Swapping side chains in a minibinder against the calcium-binding protein CcbP

Target, CcbP from Sulfurovum sp. bin170: MSNQSRKDRIEDEVIVDCYDEEEVSTAWFYYLAENMTMPFNARIVGDRRVGSLEIGDIVEVIDVVTSLGNCRNYKAIVEVKKGETLFEIPLERIVSIDANEETYEMVEDWRYWCERF

Starting binder, 65 residues: RRQREIMEIVRQMYEEFRENPDLLEEYIQNFDEFLSKYFPGIKPKTNQIILYLIKERIERDKAAQ

Folding the sequences together gives this model.
Amino acid sequence: MSNQSRKDRIEDEVIVDCYDEEEVSTAWFYYLAENMTMPFNARIVGDRRVGSLEIGDIVEVIDVVTSLGNCRNYKAIVEVKKGETLFEIPLERIVSIDANEETYEMVEDWRYWCERF
Amino acid sequence: RRQREIMEIVRQMYEEFRENPDLLEEYIQNFDEFLSKYFPGIKPKTNQIILYLIKERIERDKAAQ
């Protein structure tokens, strides 16, 4: 999906009619928490490791969580599993391996949003 | 669509709880009843977090006054 198409998708599907930062944050949380199909396998990406998770590591994404205490600056956090160990990591630090098509697009929506600021 | 409808409900809840703080406490105490009334079909965990976000917003708005 092109960057303009992804921008249009976010504005029309995720944050439609949102007027402030709190509404944008709640909209993102609802969108991700209610519509993603879990679990799915994913790969750690980025320019540095995430705690003890290395870039390229394969994890199982099992839940959407949120950091409580900031209603204006939503940070999408997911619970992932590597072996028997659980981690909470930023959603933008993964790329889906085998999520269904809708969930894949939602992860990419969030990753795009994070690049824009 | 469903995203827009949900956000309208969240907005209405925010305004209602801001004007009537005791309703927020009643919602918390009768969570299952209020969940089915306001957000049929939403996961209970998702609603709990949305409610917490609304409460946090109300507290933040009070502190800014």
């Amino acid at each position: 999906m092109s960057n303009q198409s992804r921008k249009d998708r976010i504005e029309d599907e995720v944050i439609v009619d949102c007027y402030d930062e709190e509404e944008v944050s709640t909209a993102w949380f609802y969108y991700l928490a209610e519509n993603m199909t879990m679990p799915f396998n994913a790969r750690i990406v980025g320019d540095r490791r995430v705690g003890s998770l290395e870039i390229g590591d394969i994890v199982e994404v099992i839940d959407v969580v949120t950091s409580l205490g900031n209603c204006r600056n939503y940070k999408a956090i997911v619970e992932v599993k590597k072996g028997e160990t659980l981690f909470e990591i930023p959603l933008e630090r993964i790329v889906s391996i085998d999520a269904n098509e809708e969930t894949y697009e939602m992860v990419e929506d969030w990753r795009y949003w994070c690049e824009r600021f | 669509r469903r995203q827009r409808e949900i956000m309208e409900i969240v907005r209405q809840m925010y305004e209602e709880f801001r004007e009537n703080p005791d309703l927020l406490e009643e919602y918390i105490q009768n969570f299952d009843e209020f969940l089915s009334k306001y957000f049929p079909g939403i996961k209970p965990k998702t609603n709990q977090i949305i409610l917490y976000l609304i409460k946090e917003r109300i507290e933040r708005d009070k502190a800014a006054q």

The site centers on a target helix bearing Thr26, Phe29 and Tyr30, flanked by the acidic Asp17, Asp20, Glu22, Glu23 and Glu34, with the loop from Thr66 to Arg72 alongside. The binder meets it mainly with helices 1 and 4. All structures and outcomes here are model predictions, unverified by measurement.

The first variant combines M7L and R57H. Binder Met7 lies against target Glu23, Thr26 and Ala27, while Arg57 forms a salt bridge with Asp20. The predicted effect on binding is unfavorable, so the starting design stays. The model cannot place this variant reliably, leaving the cause open.

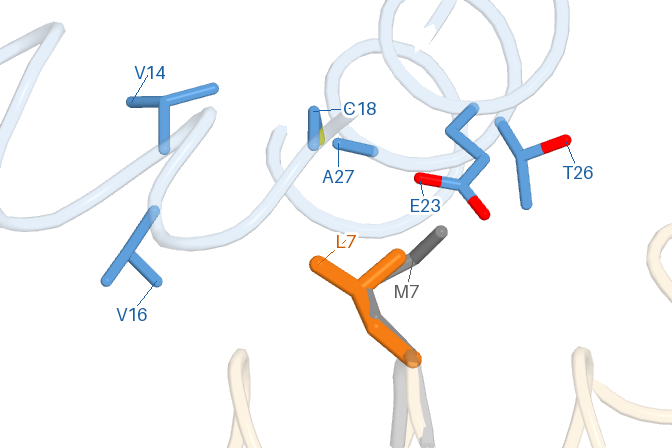
M7L near target Glu23, Thr26 and Ala27, with the old side chain gray, the new one orange and target residues blue. Dashes in these pictures mark polar contacts in a single prediction; the text goes by what most predictions agree on, which may be fewer bonds.

R4Y and T46Y replace the binder's Arg4, paired with target Asp17, and Thr46, which touches Phe29 and hydrogen-bonds to Glu34. The modeled complex suggests looser binding. Its placement is uncertain, but a lost charge pair or a crowded ring could be responsible.

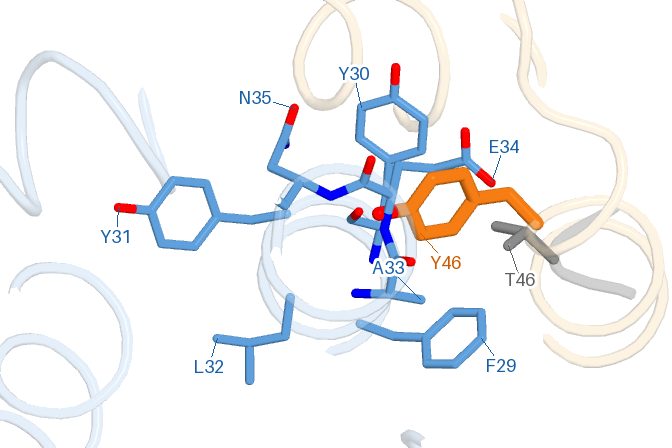
T46Y, laid onto the earlier design's pose, near target Phe29, Tyr30 and Glu34.

R4Y with R57Q removes the binder arginines facing target Asp17 and Asp20. Against the best design so far, this variant ranks lower for predicted binding. Again no dependable arrangement emerges, and neither swap can be singled out.

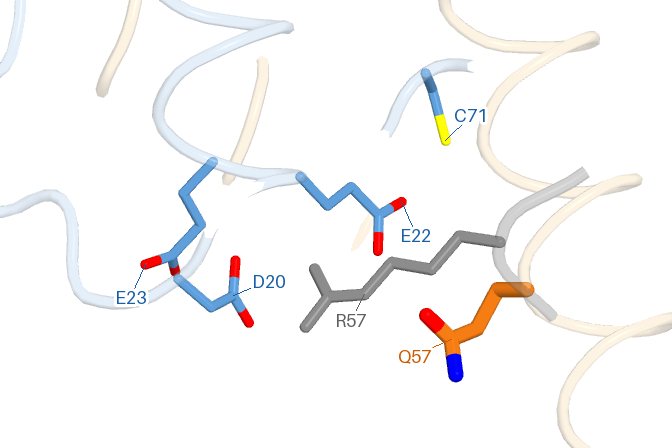
R57Q near target Asp20, Glu22 and Glu23.

I49T and I50L alter binder helix 4, where Ile49 touches target Phe29 and Thr66, and Ile50 touches Thr26, Phe29 and Tyr30. The predicted effect is favorable, and both swaps are carried forward. Thr49 keeps Phe29, reaches Leu68 and hydrogen-bonds to the Thr66 backbone, while Leu50 retains only Phe29. The new hydrogen bond may explain the gain, though the swaps come together.

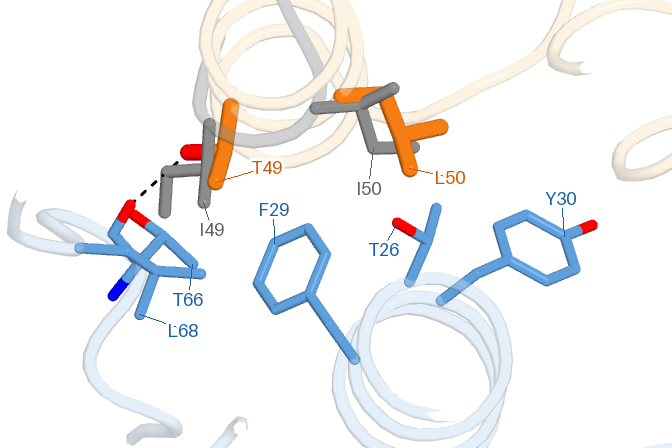
I49T and I50L near target Thr26, Phe29, Tyr30, Thr66 and Leu68.

L50F and E56F put rings in place of binder Leu50, against target Phe29, and Glu56, hydrogen-bonded to the Asn70 backbone. The model suggests that the pair loosens binding. Phe50 trades Phe29 for Thr26 and Tyr30, and Phe56 touches Cys71 but cannot make the hydrogen bond. Either loss could matter.

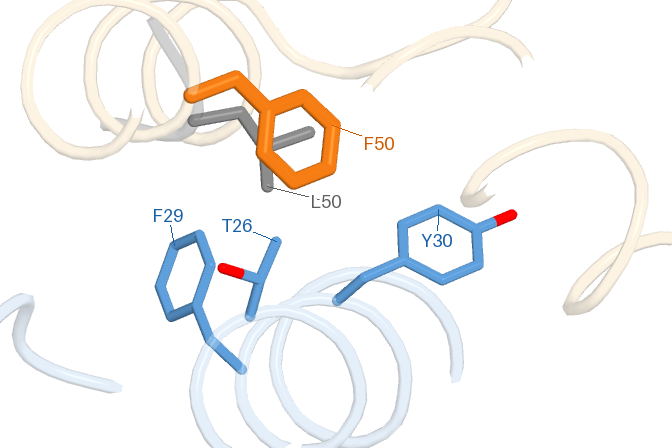
L50F near target Thr26, Phe29 and Tyr30.

Next come Q3F and R60D. Binder Gln3 hydrogen-bonds to the backbone of target Val14 and Ala27, and Arg60 pairs with Glu22 close to Arg72. The variant ranks far lower for predicted binding and has no trustworthy placement. Losing the glutamine's bonds or adding an acid near Glu22 might be the cause.

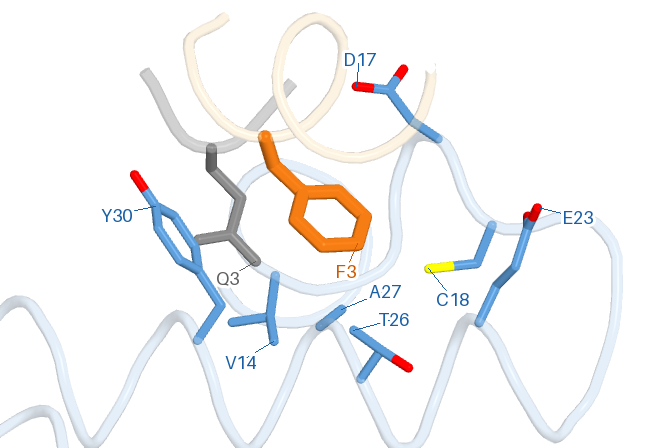
Q3F near target Val14, Ala27 and Tyr30.

R11K and T49I change binder Arg11, which engages target Glu23 and the Asp17 backbone, and Thr49, bonded to the Thr66 backbone. The computed effect on binding is unfavorable. Lysine keeps both polar links, but isoleucine gives up the hydrogen bond and Leu68, making position 49 the likelier cause.

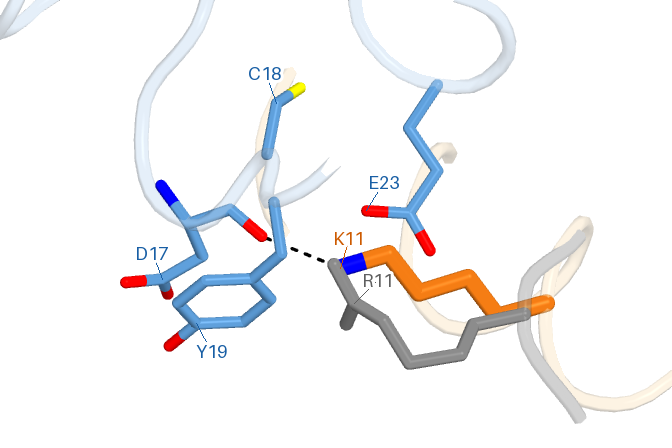
R11K near target Asp17, Tyr19 and Glu23.

K45E and T49P replace binder Lys45, salt-bridged to target Asp63, and the same Thr49. The modeled complex suggests looser binding than with the best design so far. Glu45 loses the bridge and only grazes Thr66. Pro49 still touches Phe29 and Thr66, but lacks a hydroxyl and may strain the helix.

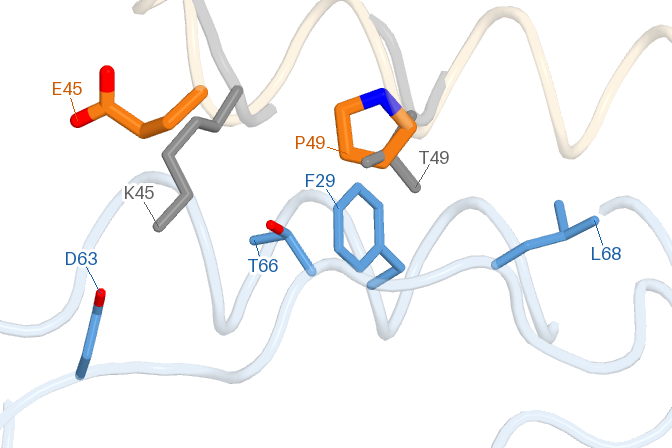
T49P and K45E near target Phe29, Asp63, Thr66 and Leu68.

Q3F alone replaces the binder glutamine bonded to target Val14 and Ala27. It ranks lower for predicted binding. The ring settles against Thr26, Ala27 and Tyr30, which apparently does not make up for the glutamine's backbone hydrogen bonds.

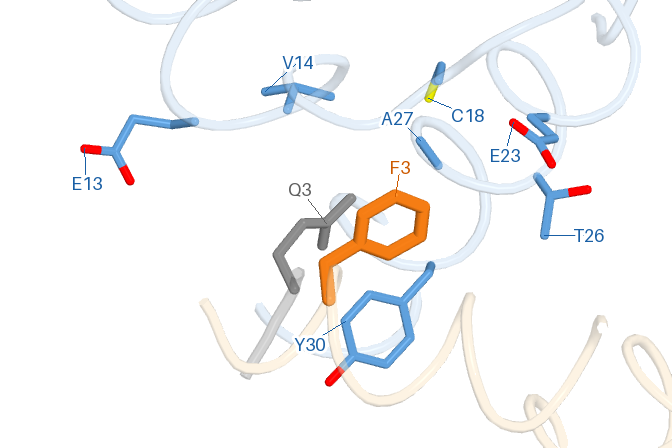
Q3F near target Val14, Thr26, Ala27 and Tyr30.

L50R puts a charge where binder Leu50 meets target Phe29. The predicted effect is strongly unfavorable, and the model finds no convincing complex. A long, charged side chain probably suits this aromatic patch poorly.

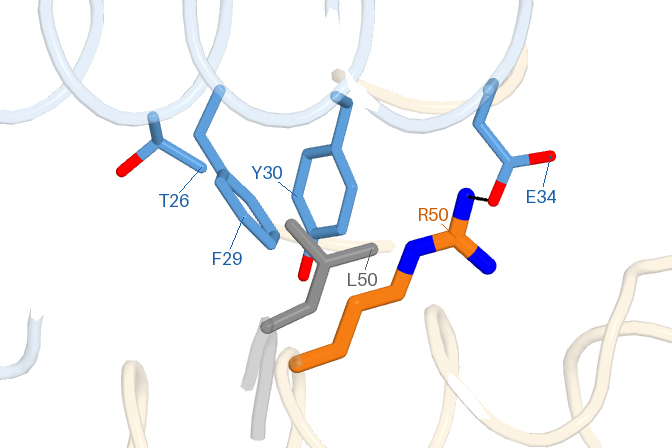
L50R near target Thr26, Phe29, Tyr30 and Glu34.

R2W and V10I enlarge binder residues that only brush the target, Arg2 at Tyr30 and Val10 at Thr26. The model suggests that they loosen binding. Ile10 sits more fully against Thr26, and Trp2 finds no lasting partner. These contacts do not explain the drop.

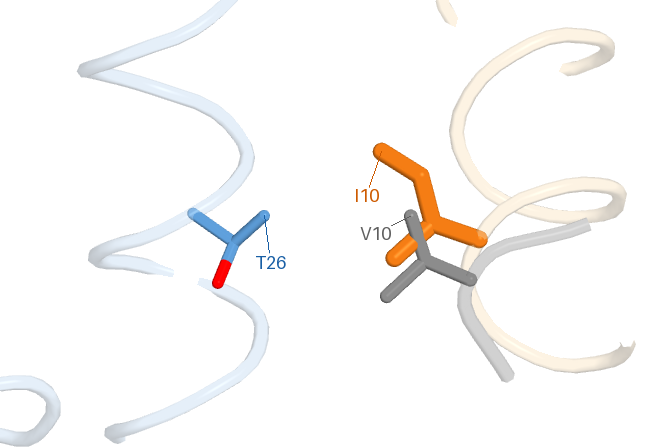
V10I near target Thr26.

R60H replaces the binder arginine lying between target Glu22 and Arg72. The variant ranks about equally for predicted binding and is not kept. His60 just skims Arg72, and the salt bridges to Glu22 disappear. Relief from the neighboring positive charge may offset that loss.

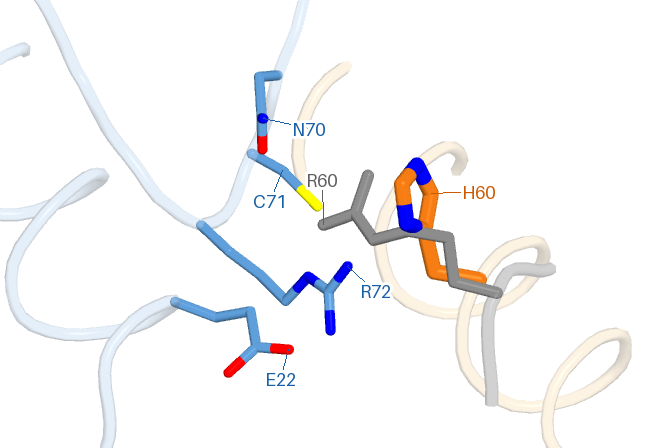
R60H near target Glu22, Asn70 and Arg72.

L53M changes a residue on binder helix 4 that touches target Leu68. The predicted effect on binding is favorable, and the swap is kept. Met53 reaches Ser25, Thr26, Phe29 and Cys71, while binder Glu56 gains a hydrogen bond to the Cys71 backbone. The flexible, unbranched chain seems to fill the space between the target's helix and loop better.

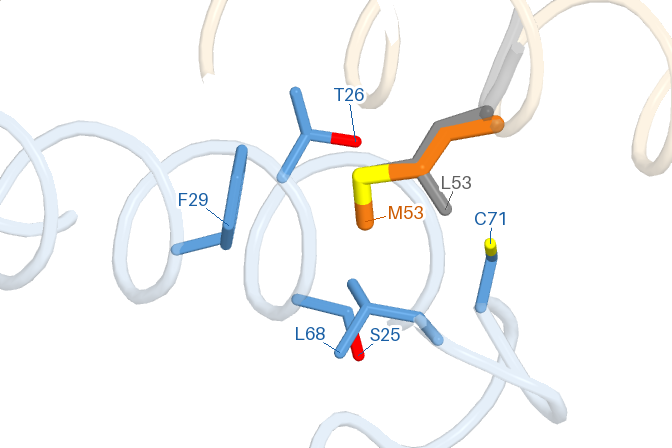
L53M near target Ser25, Thr26, Phe29, Leu68 and Cys71.

R11K and R57E alter the binder arginines paired with target Glu23 and Asp20. The modeled complex suggests essentially unchanged binding, and neither swap is kept. Lys11 holds only the Asp17 backbone, and Glu57 sits near the like charges of Asp20 and Glu22. The contacts do not explain this tolerance, but these salt bridges appear dispensable here.

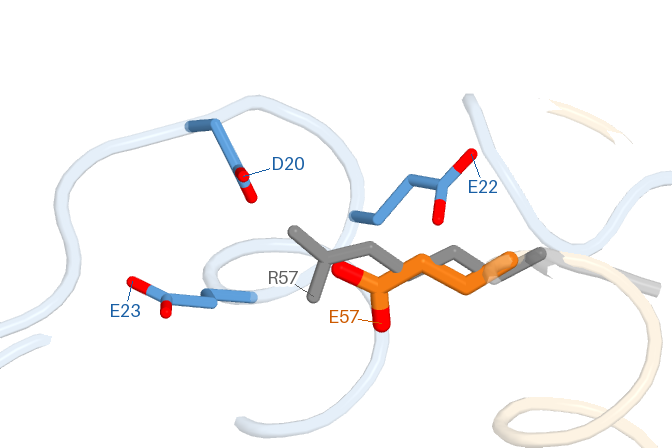
R57E near target Asp20, Glu22 and Glu23.

T46V and L50I change binder Thr46, which touches target Phe29 and hydrogen-bonds to Glu34, and Leu50, also against Phe29. The variant ranks higher for predicted binding and becomes the best design so far. Val46 gives up the hydrogen bond but adds Ala33, and the restored Ile50 regains Thr26. Fuller nonpolar coverage around Phe29 is a plausible shared reason.

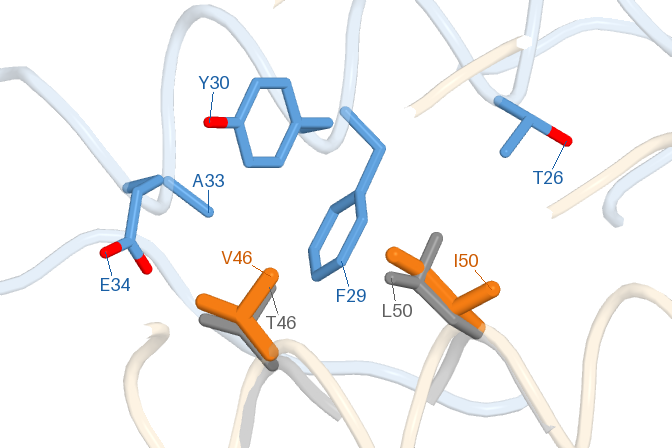
T46V and L50I near target Thr26, Phe29, Tyr30, Ala33 and Glu34.

R4K and V46A shorten binder Arg4, paired with target Asp17, and Val46, nestled against Phe29, Ala33 and Glu34. The computed effect on binding is strongly unfavorable. Lys4 preserves the arginine's contacts, whereas Ala46 reaches only Phe29, which points toward an underfilled spot at 46.

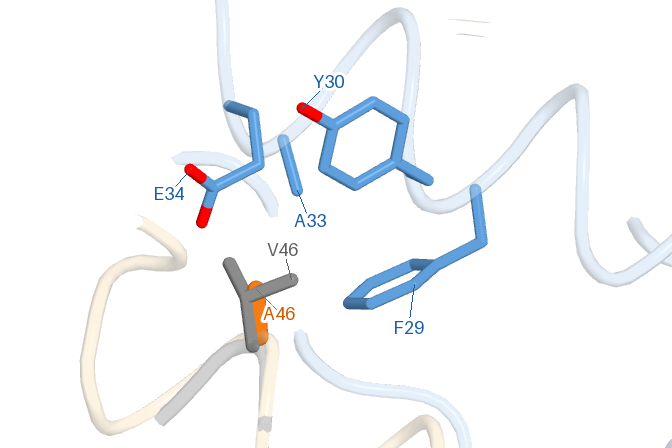
V46A near target Phe29, Ala33 and Glu34.

P40G and V46I change a binder loop proline that has no lasting target contact, and the same Val46. The model suggests much looser binding. Ile46 shifts from target Phe29 and Ala33 toward Tyr30, and binder Lys43 loses its hold on Ala33 and Glu34. The larger side chain, a floppier loop or both may be responsible.

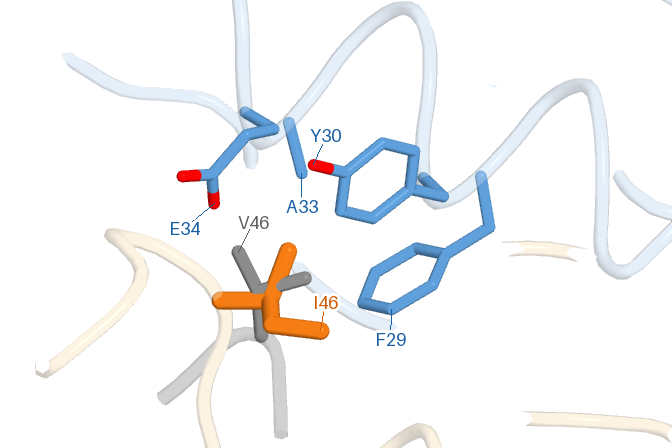
V46I near target Phe29, Tyr30, Ala33 and Glu34.

Q3F returns on the current binder, where Gln3 still bonds to the backbone of target Val14 and Ala27. It ranks far lower for predicted binding than the best design so far. The ring now touches Glu13, Tyr30 and Tyr31, and again the missing hydrogen bonds are the likely cost.

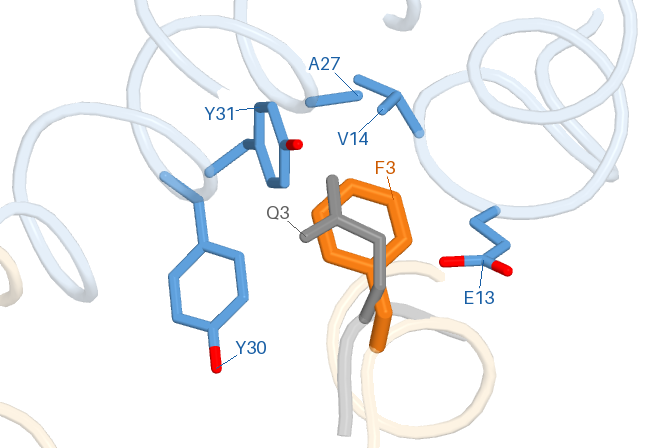
Q3F near target Glu13, Val14, Tyr30 and Tyr31.

I6V and M7A trim binder helix 1, where Ile6 touches target Tyr30 and Met7 touches Glu23, Thr26 and Ala27. The predicted effect is strongly favorable, and both swaps are kept. Val6 retains Tyr30, and Ala7 meets Asp17 and Cys18. Binder Gln3, Arg11 and Phe39 add contacts with Tyr31, Glu23 and Tyr30, respectively. Smaller side chains may let the helix seat more closely, though neither swap is tested alone.

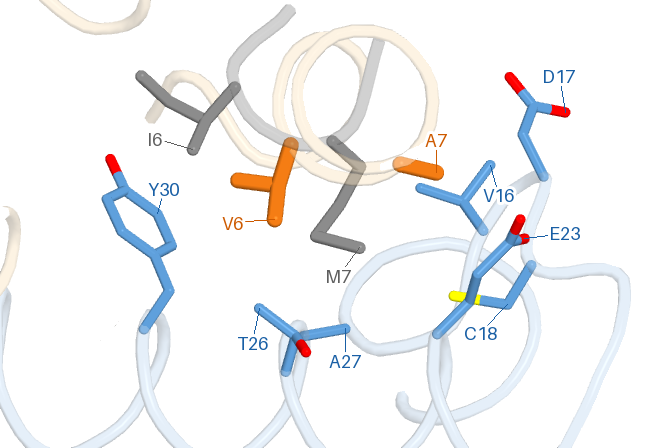
M7A and I6V near target Asp17, Cys18, Thr26, Ala27 and Tyr30.

This is the best design overall, carrying I6V, M7A, T46V, I49T and L53M: RRQREVAEIVRQMYEEFRENPDLLEEYIQNFDEFLSKYFPGIKPKVNQTILYMIKERIERDKAAQ

It ranks far above the start for predicted binding, and the model is confident in its interface.

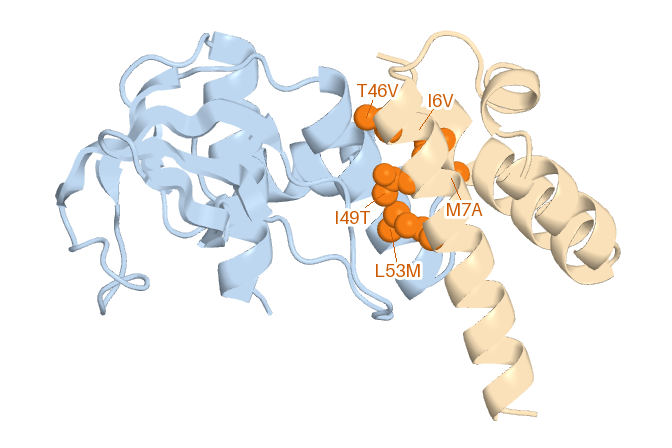
The whole final complex, with the target pale blue, the binder pale orange and side chains that differ from the start as orange spheres.

The predictions favor a binder that covers target Thr26, Phe29 and Tyr30 with closely sized nonpolar side chains: valine at binder position 46, isoleucine at 50 and methionine at 53, with the smaller valine and alanine at 6 and 7. They also favor polar groups that reach the target backbone, namely Gln3 at Val14 and Ala27, and Thr49 at Thr66. The salt bridges from binder Arg11, Arg57 and Arg60 appear more negotiable.

The clearest swaps to avoid are phenylalanine at 3 and arginine at 50. Rings at 46 or 50, alanine or isoleucine at 46, and replacing Thr49 also accompany weaker predicted binding, although each is tested only alongside another swap.